# Substitutions in a minibinder against a DUF6176 family protein

The surface that this minibinder covers on its target, a DUF6176 family protein from Weissella, takes in one face of a helix, the loop and strand that follow it, and a stretch near the C-terminus. The binder has 64 residues and meets this surface mainly with two helices. All structures and outcomes here are computed, and none comes from a binding measurement.

Target sequence: MHTELTKFYIRPGKEARVHDWMSFLSEHLSEVSLTLPAEHIFIESVFYEEQAEKPCLYWFTVETNGGRDVEKSPDWIDKEHIAYWNECIDNSREPINLTALMTCFAPRVKENMSTQPNLKHSVHIND

Starting binder: NFSNRSPEERERLRARAERQYADGQREYRETAARAAGGPTEDDDDLLLMYTFARNLAEEMLAEL

Modelled complex:
Amino acid sequence: MHTELTKFYIRPGKEARVHDWMSFLSEHLSEVSLTLPAEHIFIESVFYEEQAEKPCLYWFTVETNGGRDVEKSPDWIDKEHIAYWNECIDNSREPINLTALMTCFAPRVKENMSTQPNLKHSVHIND
Amino acid sequence: NFSNRSPEERERLRARAERQYADGQREYRETAARAAGGPTEDDDDLLLMYTFARNLAEEMLAEL
Repeated sequence: MHTELTKFYIRPGKEARVHDWMSFLSEHLSEVSLTLPAEHIFIESVFYEEQAEKPCLYWFTVETNGGRDVEKSPDWIDKEHIAYWNECIDNSREPINLTALMTCFAPRVKENMSTQPNLKHSVHIND
Repeated sequence: NFSNRSPEERERLRARAERQYADGQREYRETAARAAGGPTEDDDDLLLMYTFARNLAEEMLAEL
């Protein structure tokens, strides 16, 4: 289990559409959460750098190896997600993968990830 | 809480969650079988992931 952090640039003039994109994901978090296991993602979080010279998103994950490429997902929510991605992300710029130097999990976080559901012990981010 | 979803949306989510459970169960068995000769750190993480996938599906089905 490891963390990844990647910086993506936003296409000029698409900042409002990025807001729409994140609102769409937030309105459908149940469907989003169902896509994470096939991608081998435990946690996914997106940050916007508002004050940057070039607007960008930081994409943070906690994951393990061998996840399915989201472009191969049959889920409708992932197809909509990719449509937003293609509209909003500046593919003419290389993403910047930041080097993860240290990741620490509190002891009970890992334990709770492996327990049977008592509806309040999931390590998923609740809505 | 799915109280704001239509009956049709809840049924689609139920079917999707049932597939998630079945997929997680299959992937767990396949990973455990592959790891029987000596599990790696990746194997332990995969077993955790597929346990989590089944638990998420169960939690969602209980709420639908």

Each mutant is made from, and compared with, the incumbent, meaning the best design so far.

## The binder's helices and N-terminal loop

The first mutant combines R16Y, F52T, N55S and E59Y. In helix 1, R16 hydrogen-bonds to the backbone of target L34 and forms a salt bridge with D75. In helix 2, N55 hydrogen-bonds to the target's T115 backbone, while F52 and E59 make only glancing contact. The set is predicted to diminish binding sharply. No reliable pose emerges; the loss of polar anchors may be responsible, but no single substitution can be blamed.

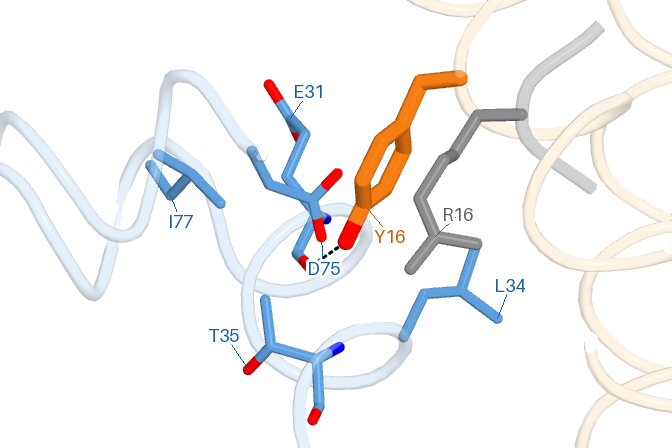
R16Y near target L34 and D75, with the old side chain gray, the new one orange and target residues blue. Dashes in these pictures mark polar contacts in a single prediction; the description keeps to bonds found in a majority of the models.

F2M changes a residue of the N-terminal loop that rests on target S30. It is expected to hurt. Methionine only grazes S30, and although binder R12 gains contacts with target E31 and W76, the contacts leave the decline largely unexplained.

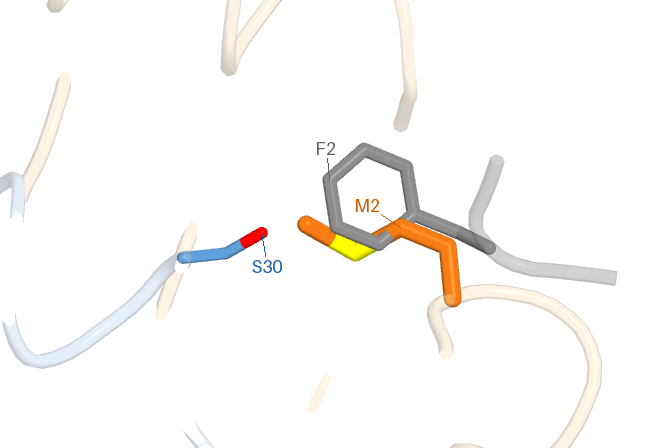
F2M beside target S30.

D45S, M49G, A53N and N55Q all fall in helix 2. D45 holds the target's M1 and T64, M49 lies among P37, H40, I41 and F42, A53 touches P37, and N55 bonds to T115. The modelled interface deteriorates severely, leaving no dependable pose. Glycine removes a well-surrounded side chain and tends to weaken helices, making it one plausible cause.

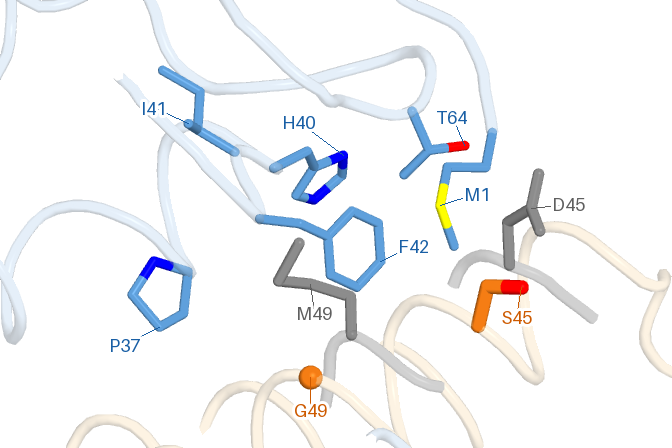
D45S and M49G laid onto the earlier design's pose, near target M1, P37, H40, I41, F42 and T64.

A17E replaces a helix 1 alanine that has no steady target contact. This alone is predicted to diminish binding greatly. The complex cannot be placed with confidence, perhaps because a larger, charged side chain fits poorly next to the target's nonpolar L34.

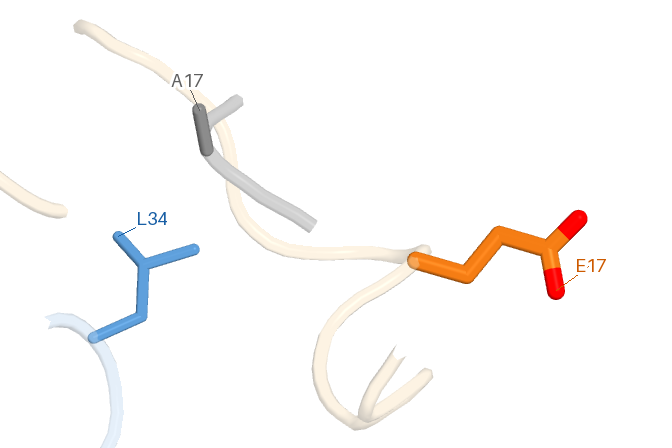
A17E laid onto the earlier design's pose, beside target L34.

Y50N, F52H, A53W and E59Y return to helix 2, where Y50 hydrogen-bonds to target H40, A53 touches P37, and F52 and E59 brush M113 and P117, respectively. The modelled interface deteriorates. W53 reaches target L36, P37 and F42, and H52 meets F42, but the bond from position 50 disappears and binder L48, M49 and L56 each lose a contact. The bulky tryptophan may be crowding out its neighbours.

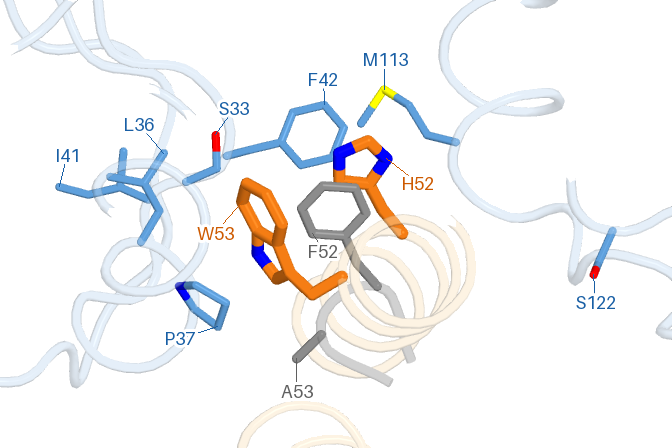
A53W and F52H near target L36, P37 and F42.

## Around target L34 and the terminal segments

Q20V alters a helix 1 glutamine lying against target L34 and P37. It is predicted to boost binding, and the mutant becomes the incumbent. Valine keeps only the L34 contact, while binder R19 gains a salt bridge with target D75. A compact nonpolar group probably suits the leucine better than a polar amide does.

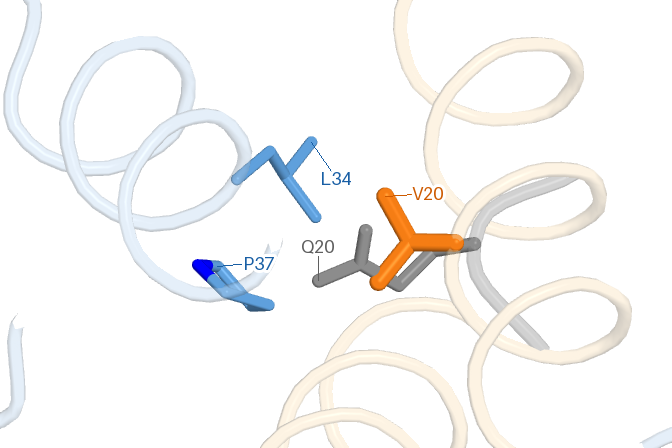
Q20V beside target L34 and P37.

The next mutant adds F2L, R5K, V20I and E58L. F2 touches target S30, R5 pairs with E31, V20 sits on L34, and E58 skims Q116. Together they are expected to hurt badly. L58 finds target L119 and V123, and I20 reaches P37, but K5 holds no steady contact and R19 lets go of D75. The lost salt bridges may outweigh the added packing.

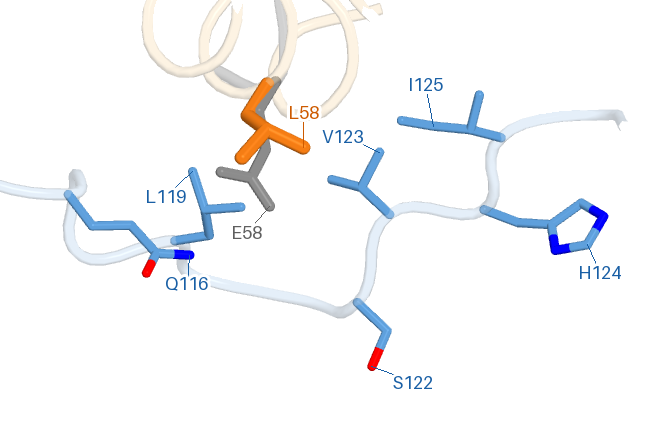
E58L near target Q116, L119 and V123.

L13N, R16A, D45S and N55L affect both helices. In the incumbent, L13 lies on target S30 and E31, R16 holds L34 and D75, D45 bonds to M1 and pairs with K110, and N55 touches Q116. Predicted binding is much diminished, and the pose shifts. N13 makes hydrogen bonds to target E31 and W76, but A16 hardly reaches the target, S45 keeps only T64, and L55 has no steady partner. Removing charged anchors from both helices is a likely cause.

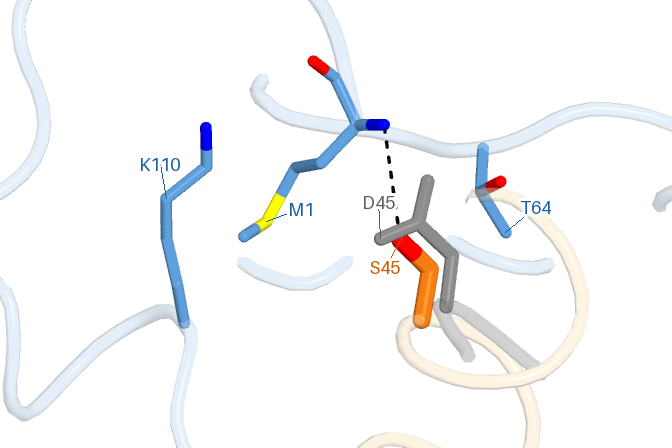
D45S near target M1, T64 and K110.

M60I exchanges the helix 2 residue that covers target S30 and L34. The modelled interface is essentially unchanged. Isoleucine covers the same pair, suggesting that either nonpolar shape serves.

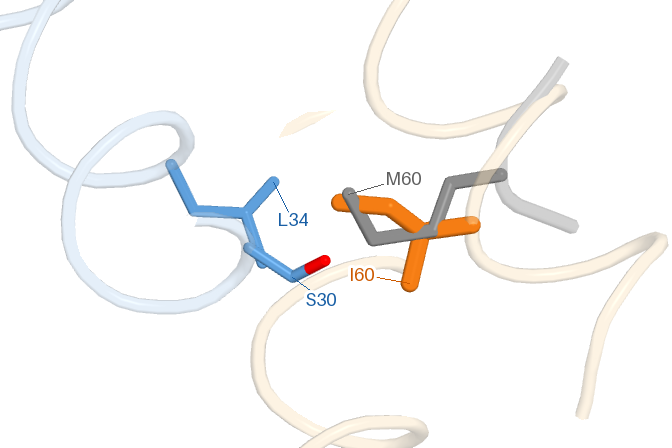
M60I against target S30 and L34.

F2L, now on its own, removes the ring that rests on target S30. It is expected neither to help nor to hurt. Leucine makes only faint contact, so close packing here seems dispensable. Methionine's contact was equally faint, and the contacts do not explain why it fared worse in the starting design.

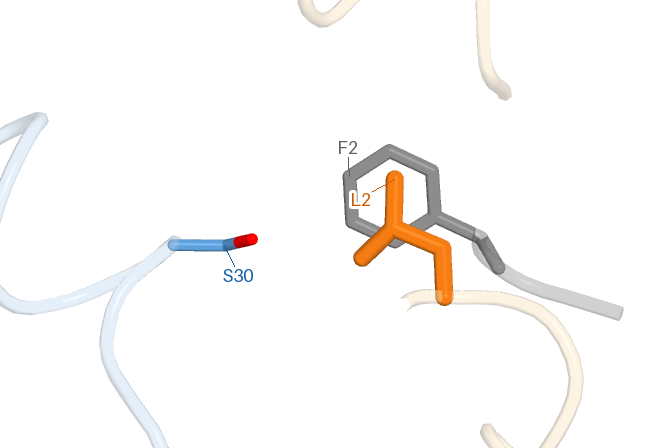
F2L beside target S30.

## Target P37, D75 and the flanking surface

L47R, M49Y, A53M and A62N change two helix 2 residues without steady contacts, L47 and A62, and two that lie on target P37, M49 and A53. The modelled interface deteriorates drastically, and no trustworthy pose remains. Larger side chains at 49 and 53 may overfill the space around the proline, though neither is tested alone.

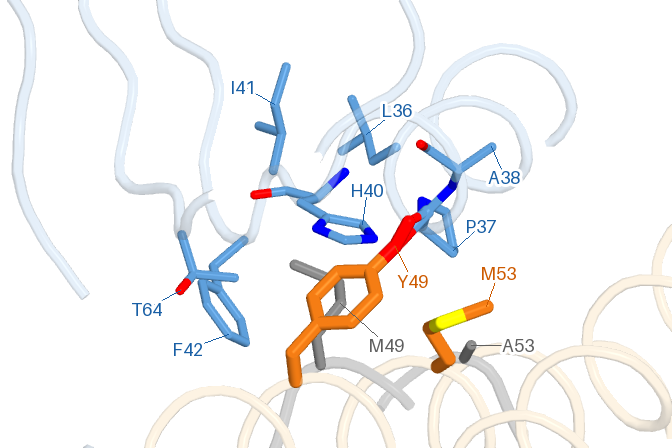
M49Y and A53M near target P37, H40, I41 and F42.

In the mutant carrying L13F, E41N, E59R and L61M, only L13 starts with steady contacts, to target S30 and E31. The combination is expected to hurt. F13 extends to target L34 and the other three stay unengaged, while R16 loses its bond to the L34 backbone and R19 its bridge to D75. The ring may disturb the seating of helix 1.

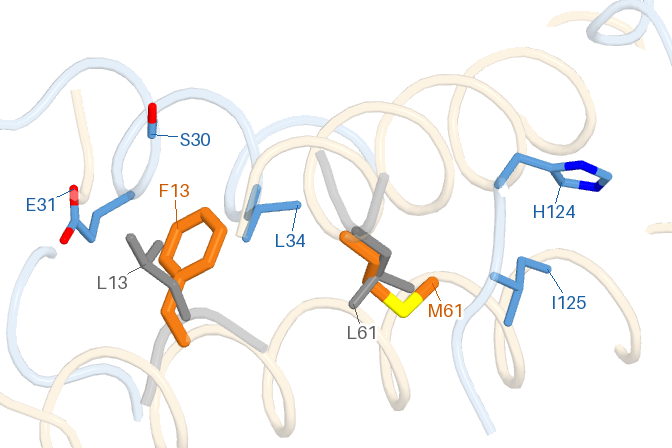
L13F and L61M with target S30, E31, L34, H124 and I125.

R16K swaps the side chain that bonds to the backbone of target L34 and pairs with D75. Predicted binding holds level. Lysine gives up the hydrogen bond but retains the L34 packing and its salt bridge. A long, positive side chain thus appears sufficient, which fits the poor showing of the mutants with tyrosine or alanine here.

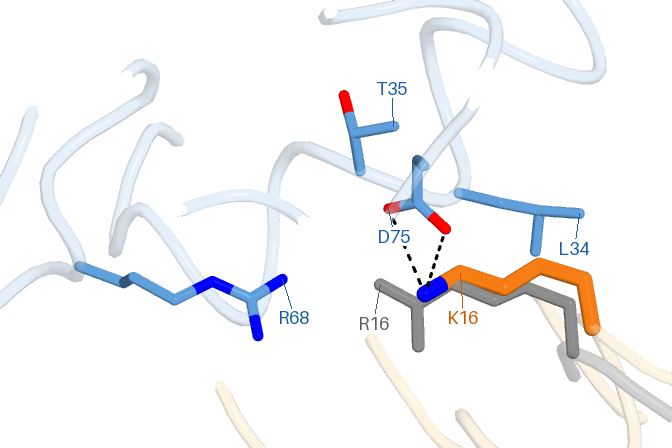
R16K near target L34, R68 and D75.

A62F enlarges a residue near the end of helix 2 that has no steady partner. The modelled interface neither improves nor deteriorates appreciably. The ring lies on target L119, K120 and H121, but R19 loses its bridge to D75, so gain and loss may cancel.

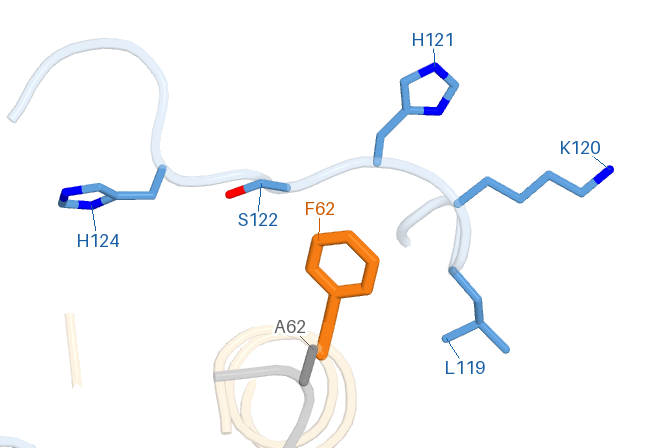
A62F near target L119, K120 and H121.

V20I adds one carbon to the side chain sitting on target L34. It is predicted to diminish binding. Isoleucine only skims L34 and P37, and both the R16 backbone bond and the R19 salt bridge vanish. Valine's size seems the better fit, with anything longer perhaps easing helix 1 away.

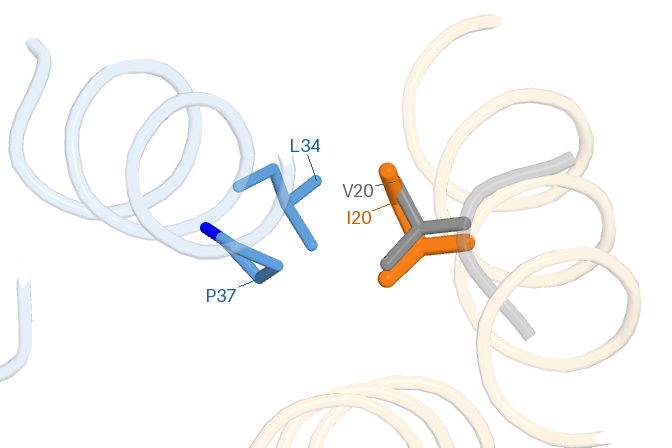
V20I beside target L34 and P37.

F2L, R16K, E58L and M60I come together in one mutant. F2 touches target S30, R16 holds L34 and D75, E58 grazes Q116, and M60 covers S30 and L34. The modelled interface improves, and this mutant becomes the incumbent. K16 keeps the salt bridge, L58 settles on target L119 and V123, and binder R5 gains a hydrogen bond to the E27 backbone. The other three substitutions were each neutral alone, which points toward E58L and its nonpolar contacts. However, it is never isolated and also appeared in a much poorer mutant, so the gain belongs to the combination.

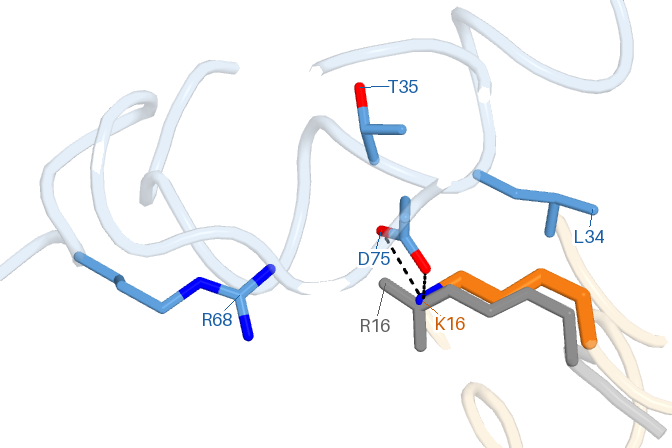
R16K, one of this mutant's substitutions, near target L34, R68 and D75.

## What the target asks of a binder

The best design overall carries F2L, R16K, Q20V, E58L and M60I. Its modelled interface is confident and greatly improved over the start.

Final binder: NLSNRSPEERERLRAKAERVYADGQREYRETAARAAGGPTEDDDDLLLMYTFARNLALEILAEL

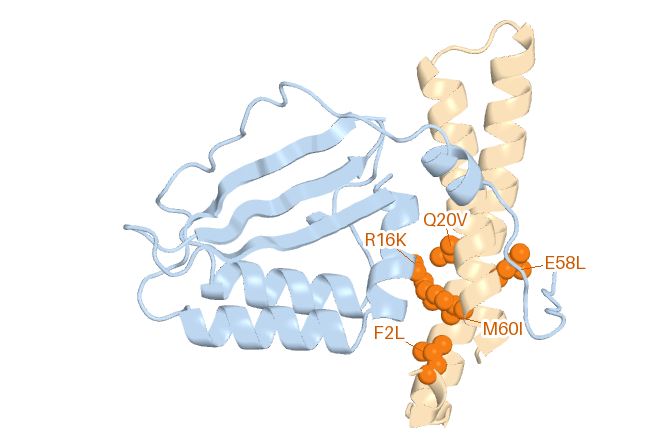
The final complex, with the target pale blue, the binder pale orange and side chains that differ from the start as orange spheres.

The predictions favor nonpolar cover for target L34, supplied by binder L13, A17, V20, L56 and either isoleucine or methionine at 60. Around target P37 and F42, they favor keeping binder L48, M49, F52 and a small residue at 53. Leucine at 58 appears to suit target L119 and V123.

Polar anchors surround this packing in the model. Binder R5 pairs with target E31, lysine or arginine at 16 with D75, and D45 with K110 and the M1 backbone, while Y50 bonds to H40 and N55 to the T115 backbone. Most of these are changed only in groups, so their individual worth is uncertain.

Single substitutions argue against glutamate at 17, isoleucine in place of V20, and methionine at 2. Grouped ones caution against replacing M49, enlarging A53 or stripping the charged anchors. Added bulk brings no predicted benefit merely by touching more of the target.